# Antibody changes at the helix-and-strand face of a DUF2007 protein

The surface this antibody covers is mostly helical, with a short stretch of strand alongside and the end of the chain at one edge. It mixes hydrophobic side chains with charged ones, several of them acidic. The target is a DUF2007 domain-containing protein from Sunxiuqinia, possibly a single domain of it, and the binder is an Fv, a pair of heavy-chain and light-chain variable domains.

Target sequence: MVIFSGKPIDAEMINQLLNDQGIVTLISNKLMGSIAPWQVSAGGFEPVEVIINKEDQQKARELIAAFHEAE

Starting design: VH: QVQLVQSGAEVKKPGSSVKVSCKASGGNSIFLEISWVRQAPGQGLEYLGYIVAIFDDINYNEKFKGRVTITADKSTSTAYMELSSLRSEDTAVYYCARMFMDYSENVLTIDVWGQGTMVTVSS VL: DVVMTQSPLSLPVTLGQPASISCRSSQSLVLSSGKSFLNWFQQRPGQSPRRLIYKVSERYSGVPDRFSGSGSGTDFTLKISRVEAEDVGVYYCMQGQGNTATFGQGTKLEIK

In silico complex, binder last:
Amino acid sequence: MVIFSGKPIDAEMINQLLNDQGIVTLISNKLMGSIAPWQVSAGGFEPVEVIINKEDQQKARELIAAFHEAE
Amino acid sequence: QVQLVQSGAEVKKPGSSVKVSCKASGGNSIFLEISWVRQAPGQGLEYLGYIVAIFDDINYNEKFKGRVTITADKSTSTAYMELSSLRSEDTAVYYCARMFMDYSENVLTIDVWGQGTMVTVSS
Amino acid sequence: DVVMTQSPLSLPVTLGQPASISCRSSQSLVLSSGKSFLNWFQQRPGQSPRRLIYKVSERYSGVPDRFSGSGSGTDFTLKISRVEAEDVGVYYCMQGQGNTATFGQGTKLEIK
Repeated sequence: MVIFSGKPIDAEMINQLLNDQGIVTLISNKLMGSIAPWQVSAGGFEPVEVIINKEDQQKARELIAAFHEAE
Repeated sequence: QVQLVQSGAEVKKPGSSVKVSCKASGGNSIFLEISWVRQAPGQGLEYLGYIVAIFDDINYNEKFKGRVTITADKSTSTAYMELSSLRSEDTAVYYCARMFMDYSENVLTIDVWGQGTMVTVSS
Repeated sequence: DVVMTQSPLSLPVTLGQPASISCRSSQSLVLSSGKSFLNWFQQRPGQSPRRLIYKVSERYSGVPDRFSGSGSGTDFTLKISRVEAEDVGVYYCMQGQGNTATFGQGTKLEIK
């Protein structure tokens, strides 16, 4: 299931947060394979998705929400 | 410093709908978590519902019988509340407020409030 | 539905004197942690509500230390140790369990 979709830098932060707590993640986006970032900026930019196992959804929401509240 | 700026005052006829916007700025852009609360003239605060946009987690006060719809546009950091089938008793100031959901305890809190949007329903 | 009941609804106070506002819930507000969870807000005349207290007793930044919260379970109190003219307004308690929130009726604090 997709737990987060957004900017690459934000997806990397979410990915790191979840991985630090032992949640297995997959990052899905065409930009992760790009060598030339400027080639993808022209109105076709797709959000980066962080994908997890459905059974981890509750724990992932708890971790992400707790991170926001601690700010 | 999170700030919430709402759309301007509205005058509506009975039976119509109103859509109030709430733009969040000054916080972490990935978190858009908004509650909606209203206050009729001279009355107390009444909770309408919330959206936690990052998770598409939405809930409504049952009192409004499906008349309220809460949405968000993450790309503009803007939440919306639409109230349909307006009646004169819906005349109120409508507030958006930043919320936090503790998913482990299933409890929410509200801290930062918007300036309010006056909605007047007049025949 | 959790009902929040405040008393008094009108509270005239002399400047410099203490004020006490009661909030009672129809259900226990004790979380699984064993701690209670209740919030307080202030609404000055003509303004939006403003945050005061969260988690029963925790003041938000910028809230004067003359404001204090206490209580547990179903009974909660907001105290102002020395009322100032800027404290005039309506005070609300709020609970947020179960994917919703409910407010007390409000207590209007006035200067005698």

All structures and binding effects here come from computation, not experiment. Residues are numbered sequentially along each chain, without an antibody numbering scheme. Each candidate is built from, and compared with, the parent, meaning the best design so far.

## Heavy-chain Phe100→His

Heavy-chain Phe100, in the CDR-H3 loop, rests against target His68 and Glu69. Carrying Phe100→His, the binder forms a predicted interaction with the target that is weaker than the parent's.

The candidate cannot be placed reliably on the target, so its contacts are unknown. Histidine is smaller and more polar, and may cover this end of the helix less well. The parent stays.

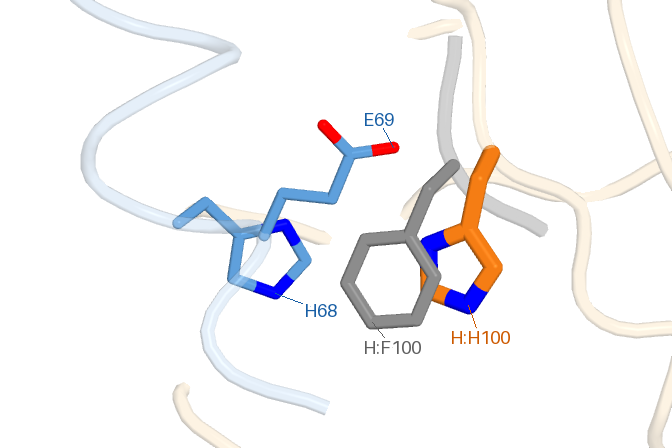
Heavy-chain Phe100→His, with the old side chain in gray, the new one in orange, and target His68 and Glu69 in blue. Here and below, any dashes link polar atoms that lie close in one sampled model; the text follows the consensus of the predictions, so the two can differ.

## Heavy-chain Thr109→Arg

Heavy-chain Thr109, also in CDR-H3, has no consistent contact with the target. With Thr109→Arg, the candidate is predicted to be a stronger binder than the parent.

The arginine forms a salt bridge with target Glu69. Its length and positive charge probably let it use a carboxylate that threonine cannot reach. The change is carried forward.

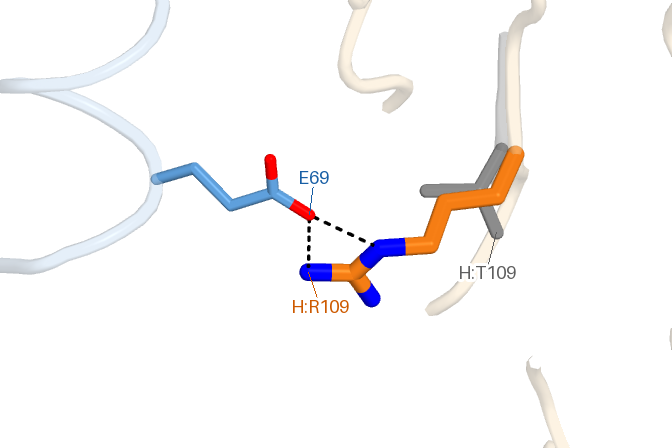
Heavy-chain Thr109→Arg beside target Glu69.

## Heavy-chain Ile54→Val

In CDR-H2, heavy-chain Ile54 lies against Phe4 of the target's strand. For Ile54→Val, the computed outcome is a binder likely looser than the parent.

Valine still meets target Phe4, so the contacts alone do not explain the loss. Being one carbon smaller, it may fill the space beside the ring less snugly. Isoleucine is kept.

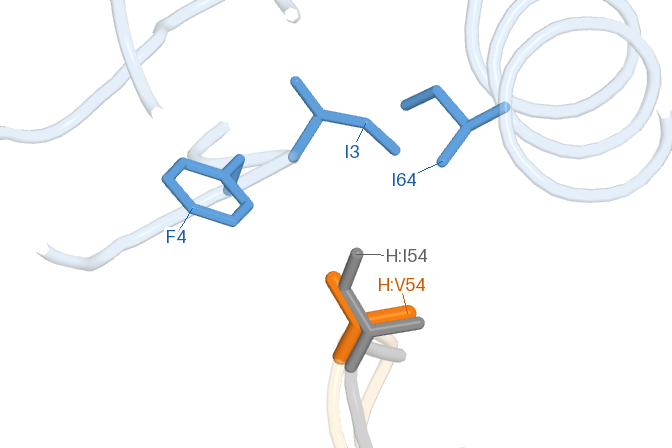
Heavy-chain Ile54→Val with target Ile3, Phe4 and Ile64.

## Heavy-chain Phe55→Gly

Heavy-chain Phe55, in CDR-H2, nestles among target Ile3, Arg61 and Ile64 and has a backbone hydrogen bond to that arginine. In short, Phe55→Gly pushes predicted binding downward.

Glycine keeps that bond and adds another between its backbone and that of target Ile3. Heavy-chain Ile54 now reaches target Ile64, heavy-chain Asp57 meets target Arg61, and heavy-chain Phe31 trades target Ile64 for Glu71. These adjustments apparently cannot replace the nonpolar surface of the ring, and the change is dropped.

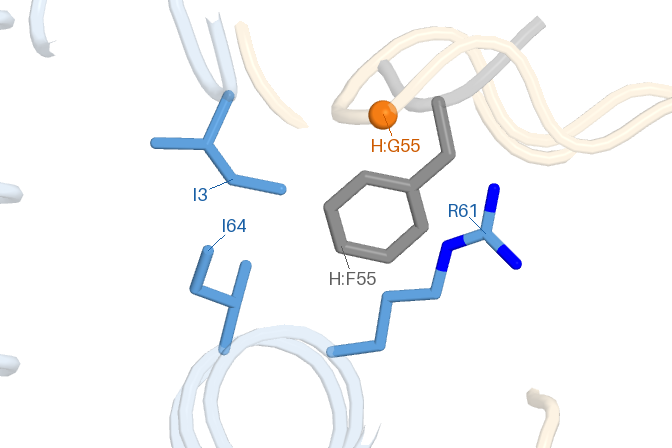
Heavy-chain Phe55→Gly with target Ile3, Arg61 and Ile64.

## Heavy-chain Asp57→Glu and Phe100→His

Heavy-chain Asp57 in CDR-H2 has no regular target partner, while heavy-chain Phe100 touches target His68 and Glu69. Set against the parent, Asp57→Glu with Phe100→His is computed to bind more weakly.

The glutamate makes a salt bridge with target Arg61, but the histidine only grazes the phenylalanine's former partners. Hydrogen bonds from heavy-chain Asn28 to target Glu71 and from heavy-chain Phe55 to target Arg61 disappear, and heavy-chain Phe31 exchanges target Ile64 for Met13. Phe100→His is a plausible cause, given its earlier result alone, while the effect of Asp57→Glu is not isolated. Neither is kept.

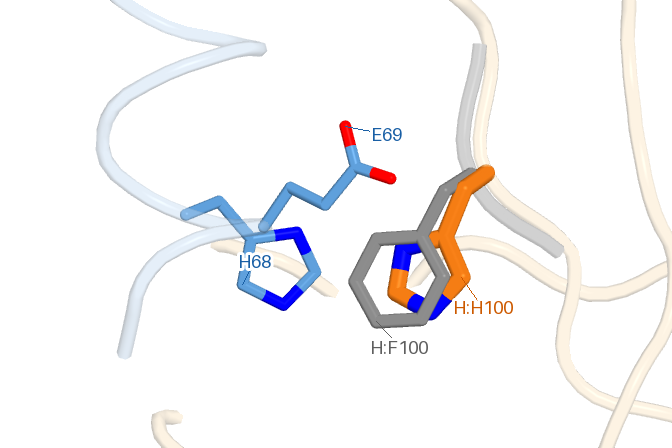
Heavy-chain Phe100→His beside target His68 and Glu69.

## Heavy-chain Asn28→Arg

Heavy-chain Asn28, in CDR-H1, hydrogen-bonds to Glu71, the last residue of the target sequence. With Asn28→Arg, modelled engagement with the target likely intensifies.

Arginine forms a salt bridge with target Glu71 and lies against both that residue and target Met13. The gain probably reflects a charged tip that suits the glutamate and a long stem that offers extra packing. This candidate becomes the parent, with arginines at heavy-chain positions 28 and 109.

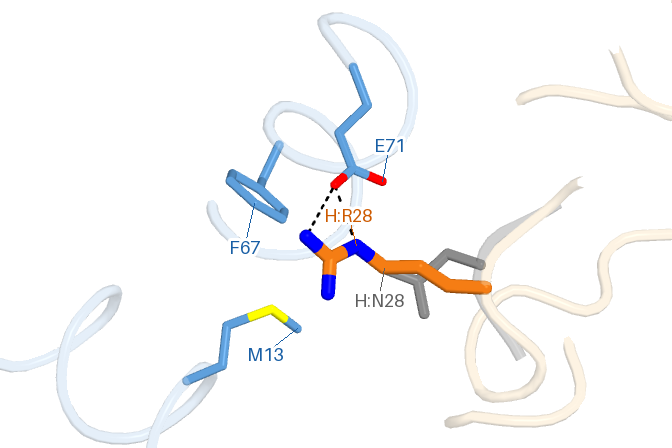
Heavy-chain Asn28→Arg with target Met13, Phe67 and Glu71.

## Heavy-chain Ile30→Asn

In the parent, heavy-chain Ile30 of CDR-H1 sits against target Phe4 and Asp10. Carrying Ile30→Asn, the binder forms an interaction predicted to be far weaker than the parent's.

Asparagine hydrogen-bonds to target Asp10 but leaves Phe4. Heavy-chain Phe31 also loses target Ile64, while heavy-chain Arg28 gains target Phe67 and His68. A polar group must give up water to form a hydrogen bond, so the new bond probably repays little of the lost hydrophobic contact. Isoleucine stays.

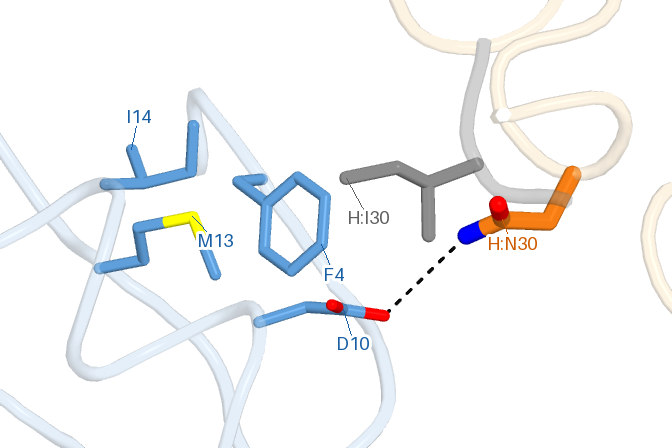
Heavy-chain Ile30→Asn with target Phe4, Asp10, Met13 and Ile14.

## Heavy-chain Ser104→Arg

Heavy-chain Ser104, in CDR-H3, touches target Glu62. With Ser104→Arg, the candidate is expected to bind about as well as the parent.

Arginine touches the same glutamate without forming a salt bridge. Nearness to an opposite charge seems insufficient here, perhaps because the charged groups do not line up. The parent is unchanged.

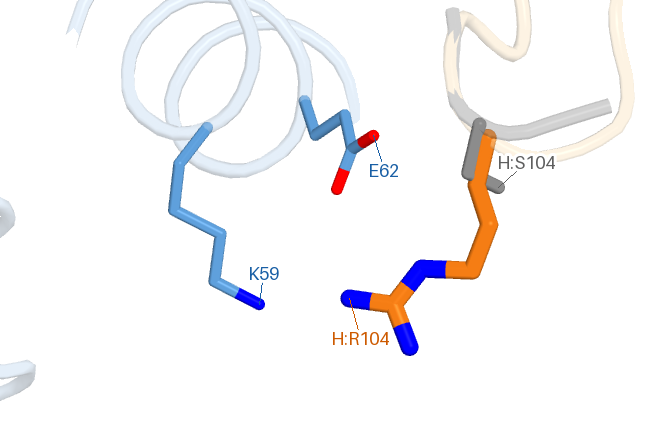
Heavy-chain Ser104→Arg with target Lys59 and Glu62.

## Light-chain Gln97→Arg

Light-chain Gln97 sits in CDR-L3 and makes no lasting contact with the target. For Gln97→Arg, the computed outcome is a binder likely on par with the parent.

Arginine finds no partner either, presumably because this position lies too far from the target. The change is not carried forward.

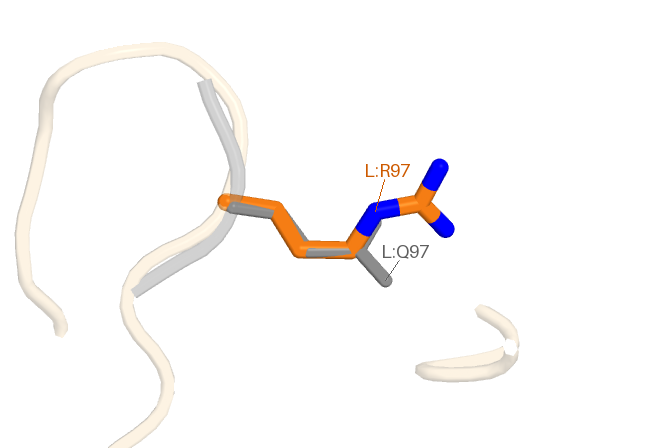
Light-chain Gln97→Arg, with no target residue near enough to be drawn.

## Heavy-chain Phe55→Trp and Tyr103→Thr

Heavy-chain Phe55 contacts target Ile3, Arg61 and Ile64. Heavy-chain Tyr103, in CDR-H3, lies along target Arg61, Glu62 and Ala65, with a backbone hydrogen bond to target Gln58. Together, Phe55→Trp and Tyr103→Thr push predicted binding sharply downward.

No dependable bound arrangement emerges. Tryptophan may be too bulky for its site, and threonine too short to cover the helix, but their effects cannot be separated. Both are dropped.

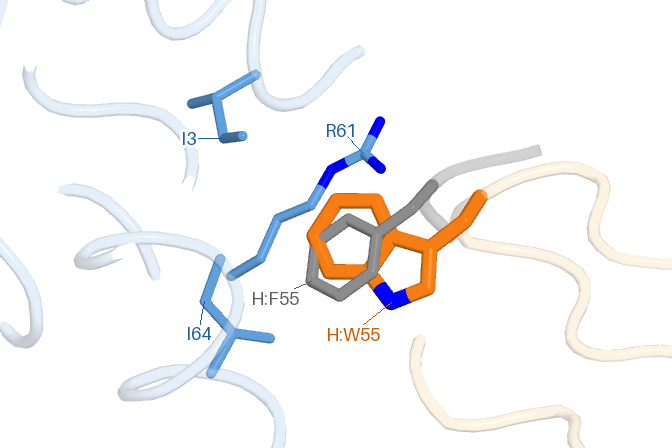
Heavy-chain Phe55→Trp with target Ile3, Arg61 and Ile64.

## Heavy-chain Phe55→His and Arg109→Lys

Heavy-chain Phe55 spans the target's strand and helix, and heavy-chain Arg109 pairs with target Glu69. Compared with the parent, Phe55→His with Arg109→Lys gives far weaker computed binding.

The complex is too uncertain for contacts to be read. Histidine brings polarity next to two target isoleucines, while lysine keeps the charge but has less reach and fewer hydrogen-bonding options than arginine. Either or both could be responsible, and the parent stands.

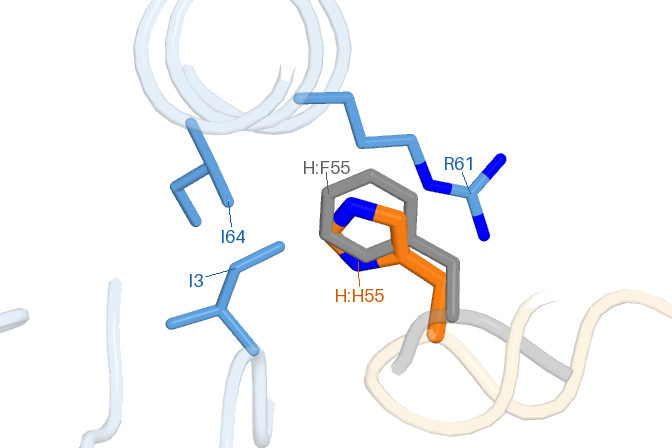
Heavy-chain Phe55→His with target Ile3, Arg61 and Ile64.

## Heavy-chain Glu33→Ser and light-chain Phe37→Tyr

Heavy-chain Glu33, in CDR-H1, leans on target His68 and hydrogen-bonds to it. Light-chain Phe37, in CDR-L1, has no persistent target contact. With Glu33→Ser and Phe37→Tyr, predicted engagement with the target likely intensifies.

Serine only brushes target His68, the tyrosine gains no partner, and heavy-chain Phe31 trades target Ile64 for Glu71. These contacts do not readily explain the gain. Removing a negative charge near an acidic target might help, or tyrosine might support the binding loops, but neither change is tested alone. Both are carried forward.

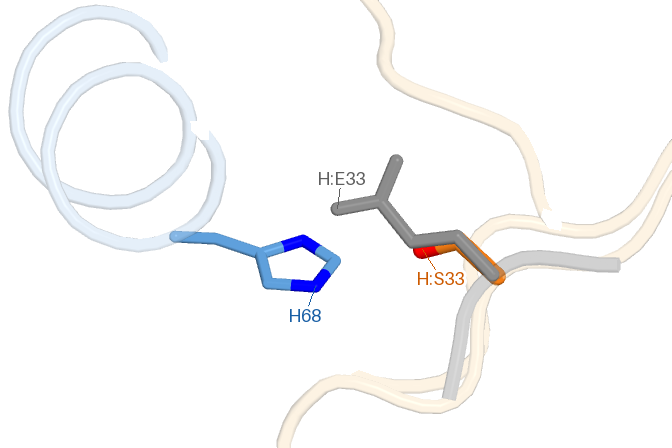
Heavy-chain Glu33→Ser beside target His68.

## Heavy-chain Phe31→Ile

Heavy-chain Phe31, in CDR-H1, now sits among target Met13, Phe67, His68 and Glu71. Carrying Phe31→Ile, the binder forms a modelled interaction far weaker than the parent's.

Isoleucine keeps target His68 and reaches Ile64 but loses the other partners, and heavy-chain Arg28 parts from target Met13. Hydrophobicity alone seems insufficient, as a broad, flat ring probably spans this site in a way a branched side chain cannot. Phenylalanine is kept.

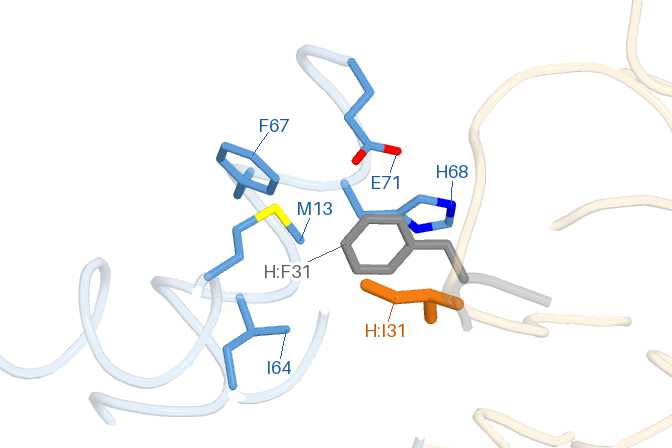
Heavy-chain Phe31→Ile with target Met13, Ile64, Phe67, His68 and Glu71.

## Heavy-chain Arg28→Met and Ile54→Leu

Heavy-chain Arg28 touches target Met13 and forms a salt bridge with target Glu71, while heavy-chain Ile54 meets target Phe4. With Arg28→Met and Ile54→Leu, the candidate is predicted to be a weaker binder than the parent.

Methionine contacts target Met13, Phe67 and Glu71 but cannot form the salt bridge. Leucine still meets target Phe4, and heavy-chain Phe31 swaps target Glu71 for Ile64. The lost charge pair may explain the decline, though leucine's different branching could also contribute. Neither change is kept.

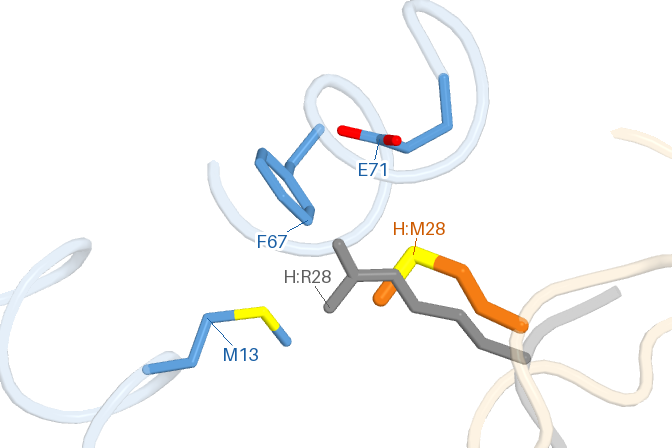
Heavy-chain Arg28→Met with target Met13, Phe67 and Glu71.

## Heavy-chain Val52→Glu

Heavy-chain Val52, in CDR-H2, has no stable contact with the target. With Val52→Glu, computed engagement likely remains steady.

Glutamate makes no regular contact either, which may be why it is tolerated. Heavy-chain Arg28 gains target Phe67, and heavy-chain Phe31 shifts from target Glu71 to Ile64, with no evident net effect. The parent is retained.

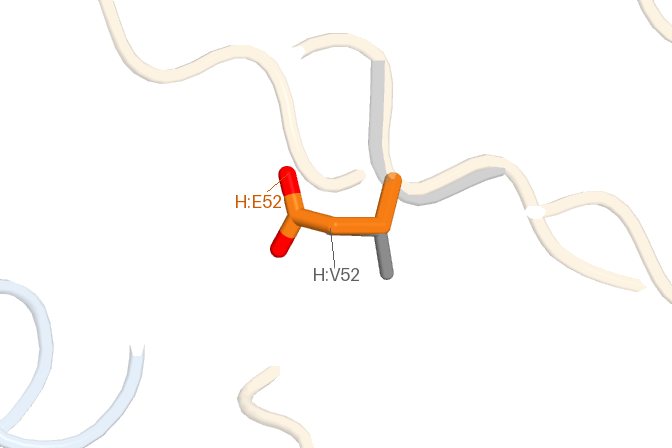
Heavy-chain Val52→Glu, with no target residue near enough to be drawn.

## The resulting design

The best design overall carries heavy-chain Asn28→Arg, Glu33→Ser and Thr109→Arg, together with light-chain Phe37→Tyr. Its predicted binding is far stronger than that of the starting design, and its interface is modelled with moderate confidence.

Final design: VH: QVQLVQSGAEVKKPGSSVKVSCKASGGRSIFLSISWVRQAPGQGLEYLGYIVAIFDDINYNEKFKGRVTITADKSTSTAYMELSSLRSEDTAVYYCARMFMDYSENVLRIDVWGQGTMVTVSS VL: DVVMTQSPLSLPVTLGQPASISCRSSQSLVLSSGKSYLNWFQQRPGQSPRRLIYKVSERYSGVPDRFSGSGSGTDFTLKISRVEAEDVGVYYCMQGQGNTATFGQGTKLEIK

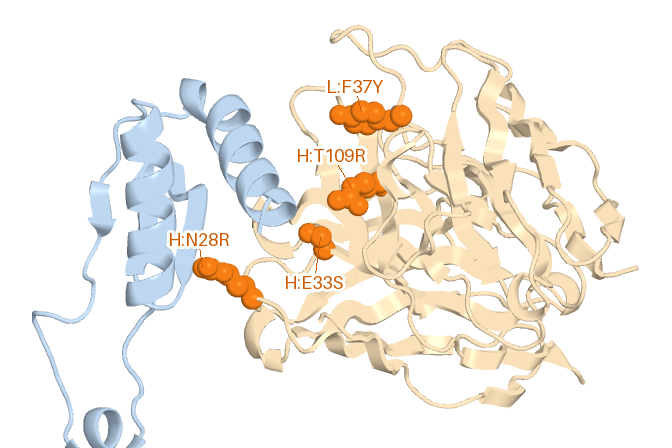
The whole final complex, with the target in pale blue, the binder in pale orange, and side chains that differ from the start as orange spheres.

## What this target wants from a binder

The predictions favor a hydrophobic core supplied by the heavy chain. Heavy-chain Ile30 and Ile54 cover target Phe4, while phenylalanine is preferred at heavy-chain positions 31, 55 and 100, facing target Phe67, Ile64 and His68 respectively. Heavy-chain Tyr103 also covers the helix, although its contribution is not isolated.

Around that core, they favor arginine at heavy-chain positions 28 and 109, where it forms salt bridges with target Glu71 and Glu69. Arginine without such a pairing, at heavy-chain 104 or light-chain 97, brings no clear predicted gain. Heavy-chain Ser33 and light-chain Tyr37 are favored as a pair, for reasons that remain uncertain.

The predictions argue against shrinking the core side chains or making them polar, even in exchange for a new hydrogen bond. Among single changes, those most to be avoided are asparagine in place of heavy-chain Ile30 and isoleucine in place of the ring of heavy-chain Phe31.